# Mutating a minibinder against a Planctomycetota acylphosphatase

The starting design was a 91-residue minibinder, modelled against an acylphosphatase from Planctomycetota (possibly a single domain of the protein). Nothing here was measured: all structures and effects on binding are computational predictions.

Target sequence: MNESSEETGRRLRVIYHGRVQGVGFRFTTASLARRYPVVGYVRNVPNGTVELVVEGEAGAVDEFLQAIERTFRGYIHNWDVVELPPGERFERFEIRY

Starting design: MVTVYEDENGNIIAINDEGFAIIIAPYKISLAFYDENGNLKIYIIHEFKKPLSDEEFEKLIRDALDDAFGGDYEEELEELRRRYRRWRRRQ

The two are predicted to dock like this:
């Protein structure tokens, strides 16, 4: 990364597929988020997937995502990741409905 | 099926047939389940310094029942509410 210190941030949208609703995913993810300096939200999507939007320092976001994957190994079948452009700032990590 | 009971330490437990559980202790609410390897995982989902109001409790537990068990479980919610009120009176 050759950008200024402002470019160390990471803002991702992750869509989790699998048995990811009705298994405590949202509350567990929010609990895990308290251990990392990340902000954003997690919500159930009506099509049966879970959407995570997370923003923070790149290393922190990576560790947070790894913690989610370890916790829900066996439940997550696949996930899609898109890096998001700058946008509305989050003040905390929360569950959205 | 979700079973509601009180353990020996006074915690209020809601647990389904797969072992997913919501644990309501005096000042914290946790989610517990076994991971793929059979290891018990416990995550605090809410901590508080004073008892929750009826409205706060219902909102949180309704959301937790949906997240953990995939539904609203109205009868179990009412049982949990009654038990939490009893605990609150004893404080």
């Amino acid at each position: 990364m050759n950008e200024s210190s402002e470019e160390t941030g990471r803002r991702l949208r992750v869509i989790y597929h699998g048995r990811v609703q009705g298994v405590g995913f949202r509350f567990t993810t929010a609990s895990l988020a308290r251990r990392y300096p990340v902000v954003g939200y997690v919500r159930n999507v009506p099509n049966g997937t879970v959407e995570l939007v997370v923003e923070g320092e790149a290393g922190a976001v990576d560790e947070f995502l790894q913690a989610i994957e370890r916790t829900f190994r066996g439940y997550i079948h696949n996930w899609d990741v898109v890096e998001l452009p700058p946008g509305e700032r989050f003040e905390r990590f929360e569950i959205r409905y | 099926m979700v079973t509601v009971y009180e353990d020996e330490n006074g915690n209020i437990i809601a647990i389904n047939d797969e072992g997913f559980a919501i644990i309501i202790a005096p000042y914290k609410i946790s989610l517990a389940f076994y991971d793929e390897n059979g290891n018990l995982k416990i995550y605090i989902i809410h901590e508080f310094k004073k008892p929750l109001s009826d409205e706060e409790f219902e909102k949180l537990i309704r959301d937790a029942l949906d997240d953990a068990f995939g539904g609203d479980y109205e009868e179990e919610l009412e049982e949990l509410r009654r038990r939490y009120r009893r605990w609150r009176r004893r404080q």

The binder met the target with strands 3 to 5 and helix 1. Its Ile45, Leu60 and Asp63 gathered around the target's Phe27, while its Phe33 and Tyr43 lay against the helical surface around the target's Thr28 and Thr71. Binder Asp67 hydrogen-bonded to the backbone of the target's Val23 to Phe27 stretch and, like Asp66, formed a salt bridge with target Arg26. Binder Glu18 paired with target Arg19.

A script chose the mutations, all in the binder, and each design was built on and compared with the best design so far.

## Design 1: F33T + D66Y + A68H

With F33T + D66Y + A68H, the binder was predicted to bind far less avidly, and it could not be placed reliably. Phe33, on strand 4, had rested against the target's Thr28, Thr71 and Phe72. On helix 1, Asp66 had paired with target Arg26, and Ala68 had grazed the target's Gly22 to Gly24 loop. Losing an aromatic ring, losing a charge or crowding that loop could each have contributed.

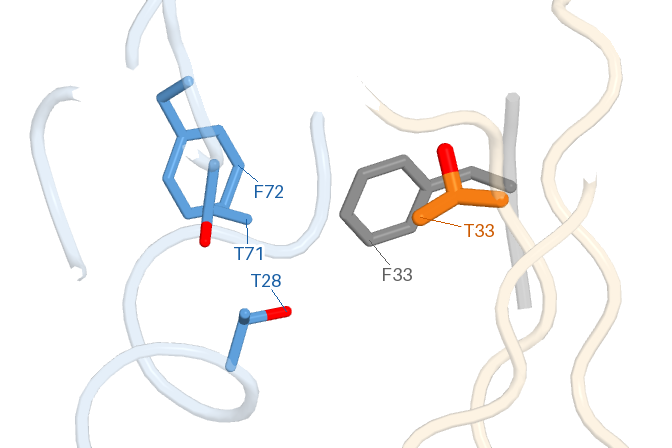
F33T near target Thr28, Thr71 and Phe72, with the variant laid onto the earlier pose (old side chain gray, new one orange, target residues blue). Each close-up shows one of several predicted models, with close polar atoms joined by dashes; the text follows the consensus of the predictions, so the two can differ.

## Design 2: H46K + A64L

H46K + A64L came out as affinity-enhancing in the prediction and became the best design so far. Position 46, on strand 5, made no lasting target contact with either side chain. On helix 1, Ala64 had only just reached the target's Phe27, whereas Leu64 settled against the ring. The binder also gained a salt bridge from Asp63 to target Arg26, and backbone hydrogen bonds from Ile45 to target Arg34 and from Asp67 to target Gly22. Fuller hydrophobic cover of Phe27 was a plausible cause, though A64L was not tested alone.

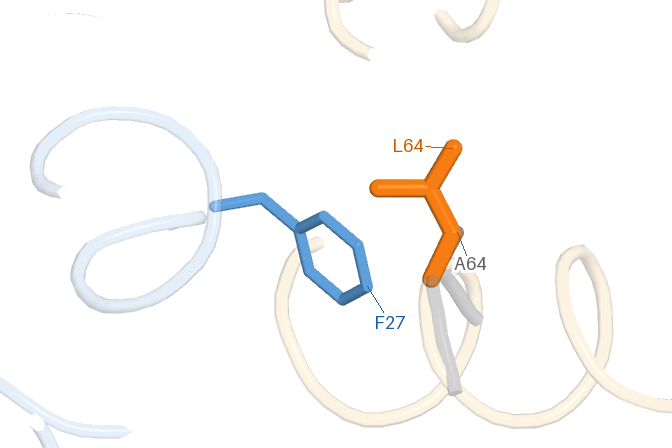
A64L beside target Phe27.

## Design 3: F69I

F69I seemed to hurt predicted binding badly and was dropped. Both side chains at this helix 1 position only brushed the target's Gly22, yet the salt bridges from binder Asp63 and Asp66 to target Arg26 disappeared. The effect was probably indirect: the smaller, β-branched isoleucine may have changed how the helix sat.

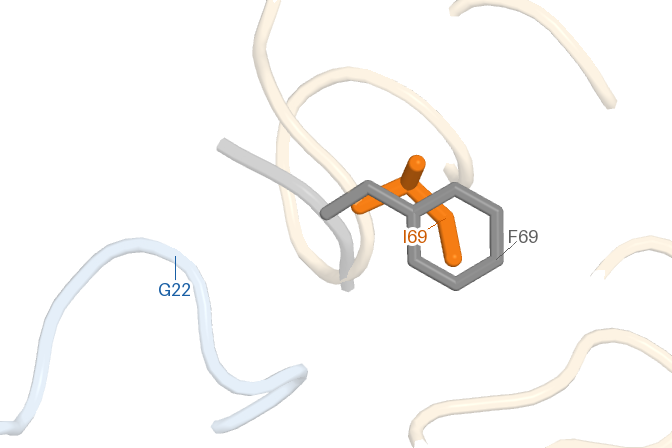
F69I near target Gly22.

## Design 4: E36Q + I45V

Predicted binding after E36Q + I45V was far worse than that of the best design so far, and the pair was discarded. Gln36, in a loop, lay against the target's Arg73 as Glu36 had, but without the complementary charge. Val45, on strand 5, still touched target Phe27, although the backbone hydrogen bond to target Arg34 was gone. These modest changes did not clearly explain so large a drop, and neither mutation could be singled out.

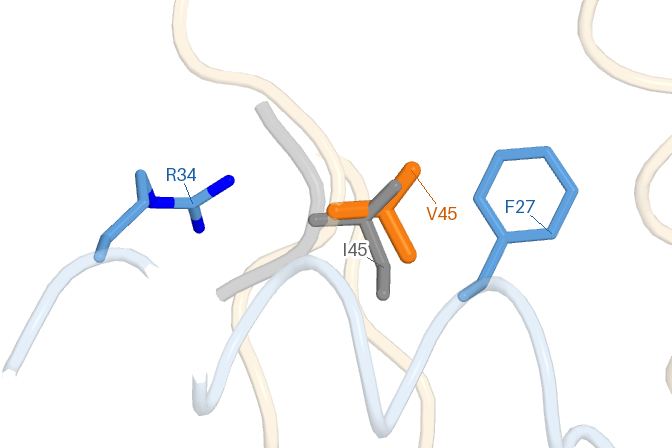
I45V with target Phe27 and Arg34.

## Design 5: F20R

With F20R, the model suggested much more avid binding, and this became the best design so far. Phe20, on strand 3, had leaned on the target's Val23 and Tyr75. Arg20 kept the Val23 contact and added hydrogen bonds to the Val23 backbone and to Tyr75. Arginine has a nonpolar stem and a hydrogen-donating tip, a combination that apparently suited these loops.

The gain came despite the like charge of target Arg19 nearby. It also survived the loss of binder Asp63's salt bridge to target Arg26 and of binder Asp67's hydrogen bonds to the backbone of target Gly22 and Phe25.

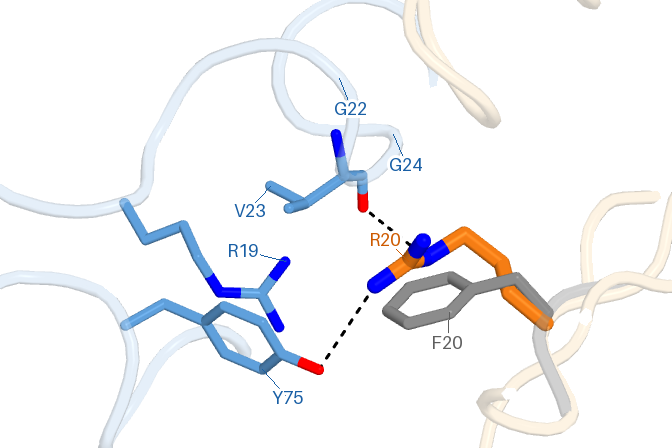
F20R among target Arg19, Val23 and Tyr75.

## Design 6: L64F

L64F was computed to be strongly affinity-reducing, so leucine stayed. Phe64 met the target's Phe27 just as Leu64 had, and the contacts alone did not account for the result. A rigid ring may have fitted the space between helix 1 and the target less well than leucine.

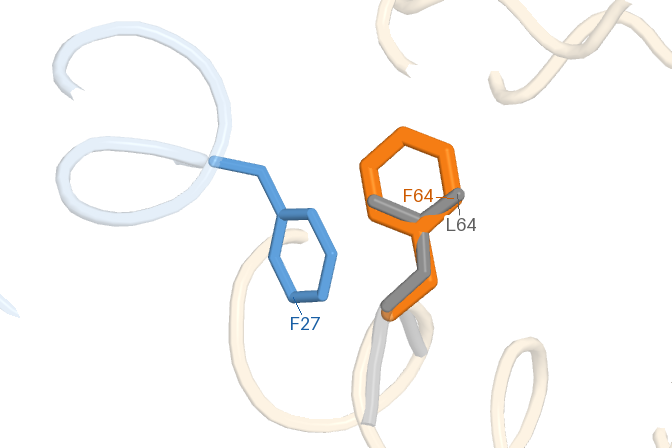
L64F beside target Phe27.

## Design 7: Y43L + I44G + A68F

Y43L + I44G + A68F appeared very harmful to modelled binding, leaving no dependable pose, and was set aside. Tyr43, on strand 5, had covered the target's Thr28, Leu32 and Thr71 and hydrogen-bonded to Thr71, a bond that a leucine side chain cannot make. Glycine may have loosened the strand where Ile44 had made backbone hydrogen bonds to target Ser31 and Arg34. Phe68 also added bulk by the target's Gly22 to Gly24 loop.

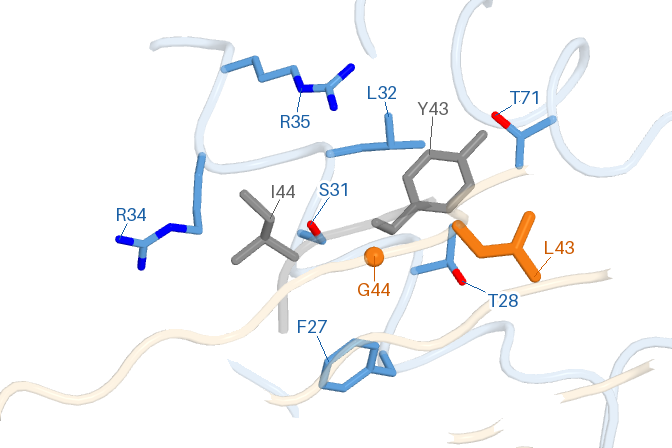
Y43L and I44G with target Thr28, Ser31, Leu32, Arg34 and Thr71.

## Design 8: I44R + L60I + F69L

After I44R + L60I + F69L, expected binding fell far below that of the best design so far, with no trustworthy placement, and the set was rejected. Arg44 put a positive charge on a residue whose backbone had bonded to the target's Ser31 and Arg34. On helix 1, Ile60 reshaped a contact with target Phe27, and Leu69 removed the ring near target Gly22. Their separate effects could not be resolved.

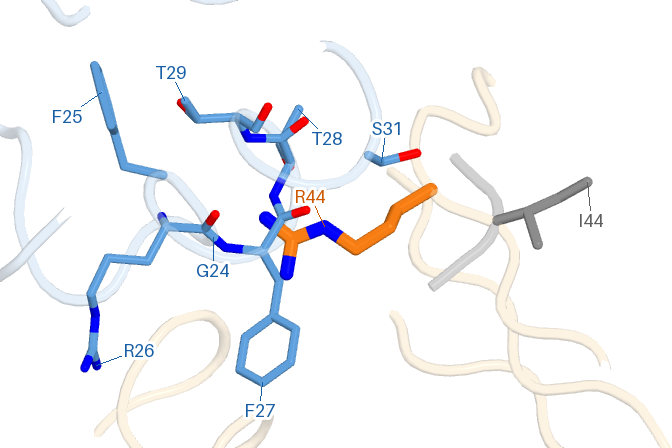
I44R with the variant laid onto the earlier pose, showing target residues including Phe27, Thr28 and Ser31.

## Design 9: R20F + L64I

With R20F + L64I, the binder was expected to bind far more weakly, and its position became uncertain. Restoring Phe20 removed the side chain that had hydrogen-bonded to the target's Val23 and Tyr75, while Ile64 put a β-branched residue into the helix facing target Phe27. Phe20 had supported a pose in earlier designs, so isoleucine or the combination probably contributed. Neither was kept.

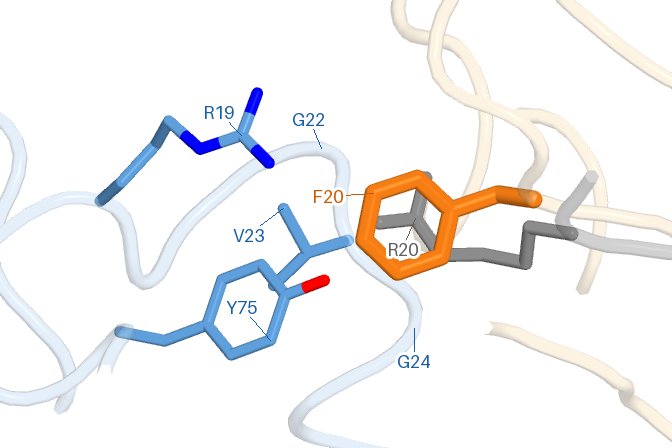
R20F near target Arg19, Val23 and Tyr75.

## Design 10: R20I + L31V + E36L

The prediction marked R20I + L31V + E36L as strongly affinity-reducing, with no reliable complex, and all were dropped. Ile20 could not reproduce arginine's hydrogen bonds to the target's Val23 and Tyr75. Val31 shortened a strand 4 side chain that had reached target Gly24, and Leu36 removed the acid beside target Arg73. Any of these might have mattered.

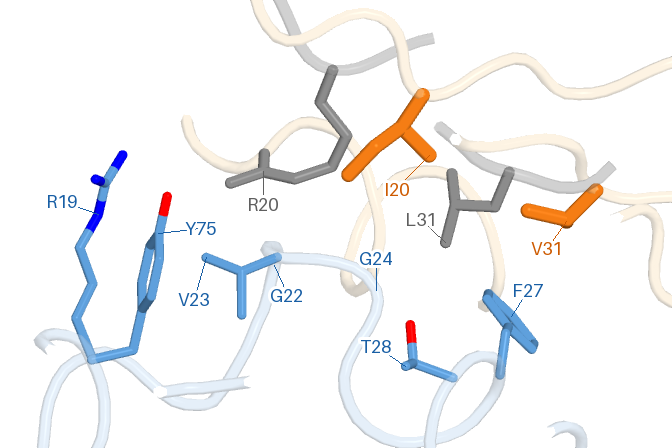
R20I and L31V with target Val23, Gly24, Phe27 and Tyr75.

## Design 11: I44G

I44G seemed to hurt predicted binding and was not retained. The binder adopted a different pose, in which the backbone of residue 44 bonded to the target's Tyr97 instead of Ser31 and Arg34. Glycine can make the same backbone bonds as isoleucine, but it favors strand geometry much less, so the isoleucine may have served to hold the strand in shape.

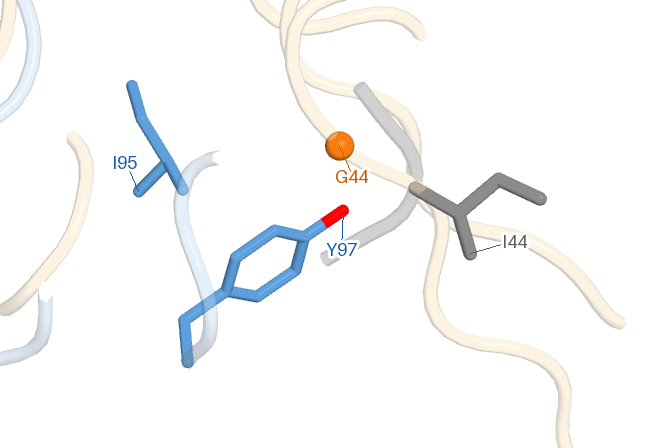
I44G near target Ile95 and Tyr97, with the old binder laid onto the new pose.

## Design 12: L64Y + A68L

Computed binding after L64Y + A68L was much poorer than that of the best design so far, which stayed in place. Tyr64 still met the target's Phe27, and Leu68, like alanine, only skimmed the target's Gly22 to Gly24 loop. However, binder Leu31 lost contact with target Gly24, and binder Leu60 with target Phe27. Together with L64F, this suggested that a ring at position 64 fitted poorly, though Leu68 may have shared responsibility.

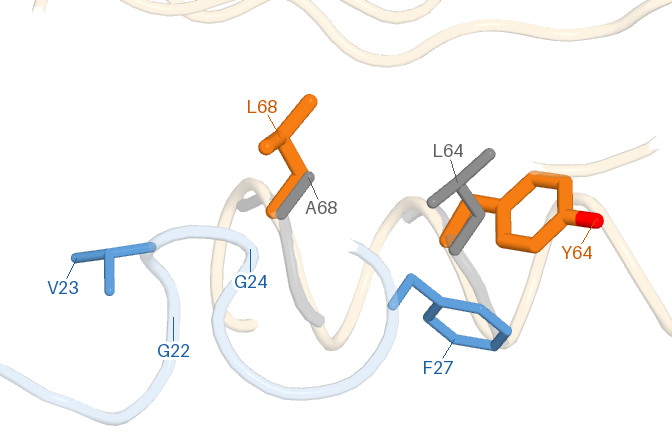
L64Y and A68L with target Gly22, Val23, Gly24 and Phe27.

## Design 13: I45V + A68M + W87M

With I45V + A68M + W87M, the binder was predicted to bind more avidly, and it became the best design so far. Val45 kept both the contact with the target's Phe27 and the backbone bond to target Arg34, so valine did not inevitably break that bond. Met68 reached target Gly24, which alanine had only grazed. Position 87, on helix 2, had no consistent target contact before or after.

Binder Leu31 shifted from target Gly24 to Phe27, and binder Tyr43 added contacts with target Ser31 and Arg35. Flexible methionine may have suited the shallow surface at Gly24, but no mutation here could be credited alone.

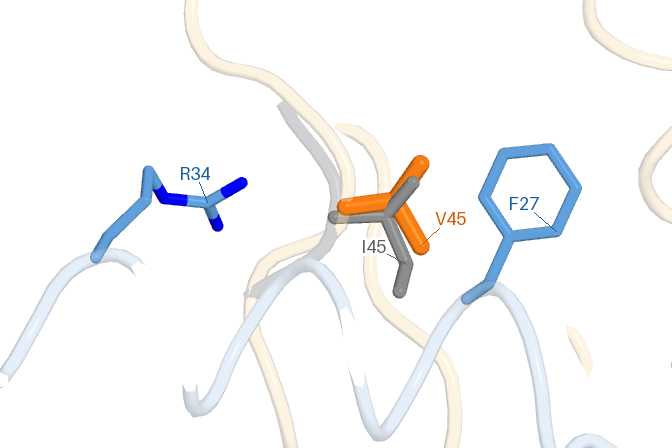
I45V with target Phe27 and Arg34.

## Design 14: R20E

R20E was predicted to be sharply affinity-reducing, gave no credible pose, and was dropped. By this stage Arg20 lay against the target's Val23 and near target Arg19, without its earlier hydrogen bonds. Glutamate might have been expected to attract Arg19, so simple charge pairing did not explain the outcome. Arginine's longer reach may have mattered, or an acid may have been unwelcome near the binder's own Glu18.

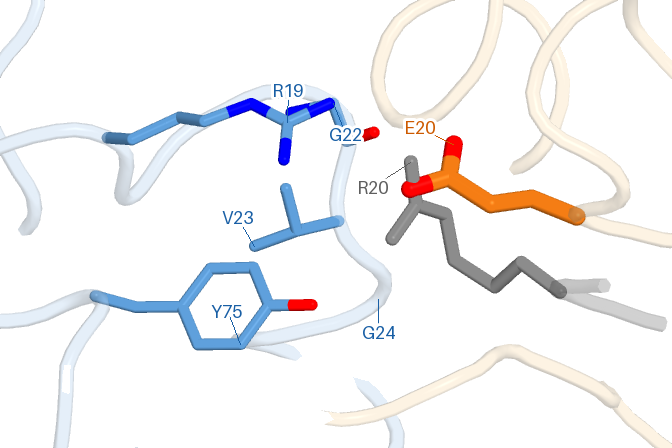
R20E near target Arg19, Val23 and Tyr75.

## Design 15: L31S + F33I + D67L

L31S + F33I + D67L looked severely damaging to predicted binding, with no settled pose, and was discarded. On strand 4, Ser31 gave up a hydrophobic side chain at the target's Phe27, and Ile33 replaced the ring against target Thr28, Thr71 and Phe72. Asp67's carboxylate had paired with target Arg26 and accepted hydrogen bonds from the backbone of target Arg26 and Phe27. Leucine can do neither, making it a likely but unproven contributor.

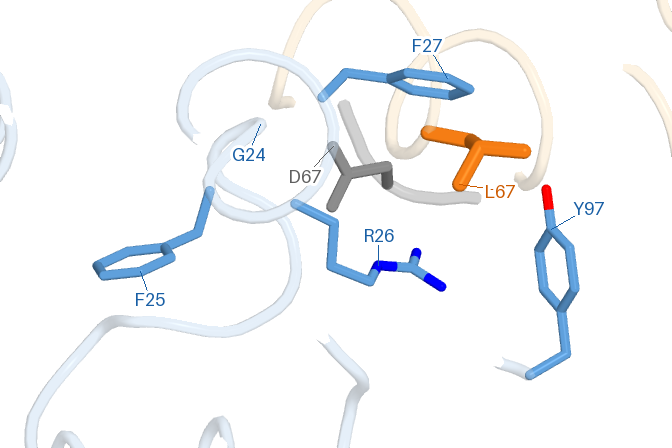
D67L with target Gly24, Arg26 and Phe27.

## Design 16: Y34F

Predicted binding after Y34F was on par with that of the best design so far, and tyrosine was retained. Either ring at this strand 4 position made only glancing contact with the target's Tyr75, so the hydroxyl appeared to contribute little.

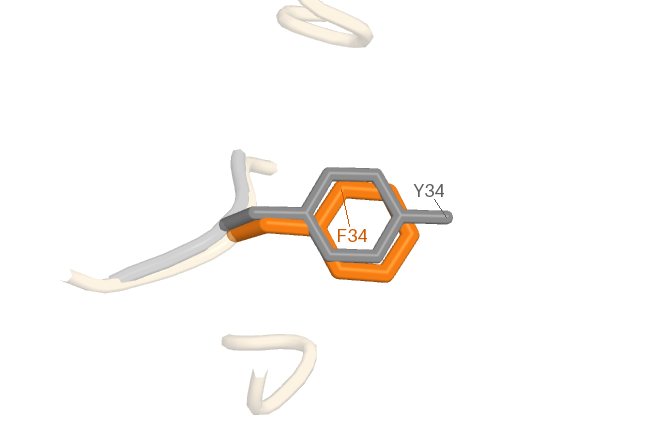
Y34F, with no target residue near enough to be drawn.

## Design 17: L64N

With L64N, modelled binding was far weaker, and no convincing pose emerged, so leucine stayed. Asparagine is close to leucine in shape but polar, and it is less favorable in a helix. It probably made a poor partner for the ring of the target's Phe27.

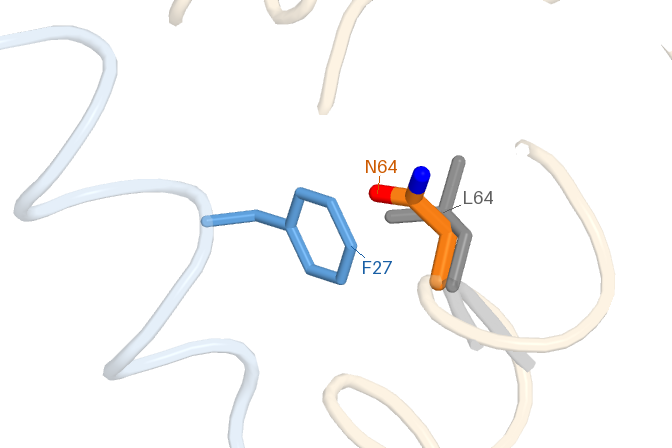
L64N beside target Phe27.

## Design 18: L31K

L31K was computed to be heavily affinity-reducing, left the binder without a reliable placement, and was rejected. Leu31 had been part of the hydrophobic group around the target's Phe27. Lysine would probably have buried a charge there, on a target face already rich in arginine.

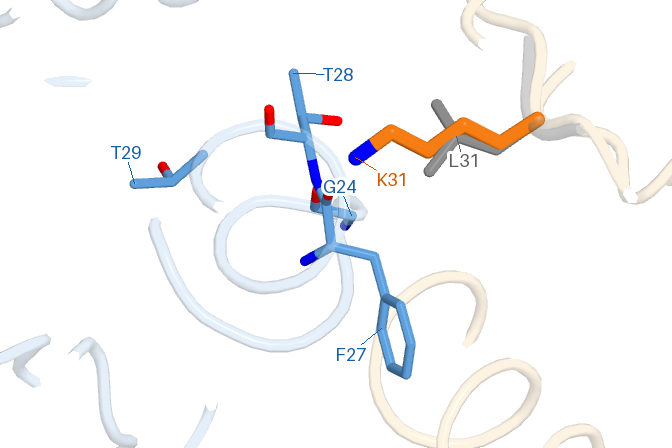
L31K laid onto the earlier pose, with target Gly24, Phe27, Thr28 and Thr29.

## The resulting design

Design 13 was the best overall, carrying F20R, I45V, H46K, A64L, A68M and W87M. Its predicted binding was far better than that of the starting design, and its interface was modelled with confidence.

Final sequence: MVTVYEDENGNIIAINDEGRAIIIAPYKISLAFYDENGNLKIYIVKEFKKPLSDEEFEKLIRDLLDDMFGGDYEEELEELRRRYRRMRRRQ

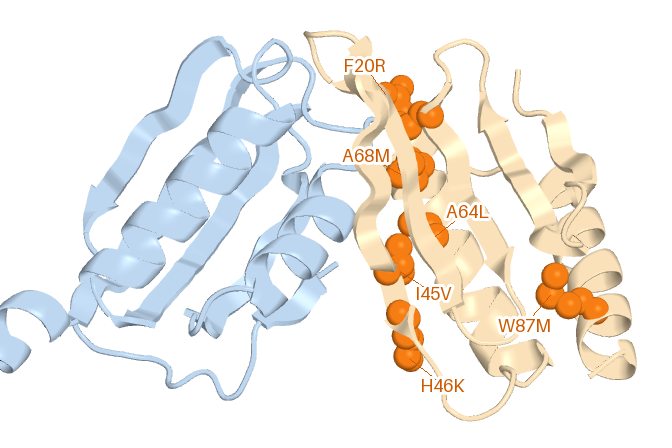
The whole final complex, with the target pale blue, the binder pale orange and the side chains that differ from the start as orange spheres.

## What this target wants from a binder

The predictions favored a hydrophobic, aliphatic surround for the target's Phe27, supplied by binder Leu31, Val45, Leu60 and Leu64. Fit seemed to matter as much as hydrophobicity: phenylalanine or asparagine in place of Leu64, and lysine in place of Leu31, each sharply weakened predicted binding.

Beside that patch, the favored designs presented Asp67 to the target's Arg26 and nearby backbone, supported by Asp66, with Met68 over target Gly24. Binder Phe33 and Tyr43 covered the surface around target Thr28 and Thr71, and binder Glu18 and Glu36 sat by target Arg19 and Arg73. These roles rested on modelled contacts and, at most, combined mutations, so they were less certain.

Single mutations favored arginine at binder position 20, against target Val23, over phenylalanine or glutamate. They also argued against glycine at position 44, where the strand bonded to target Ser31 and Arg34, and against replacing Phe69 with isoleucine, despite how little it touched the target. The hydroxyl of binder Tyr34 appeared dispensable.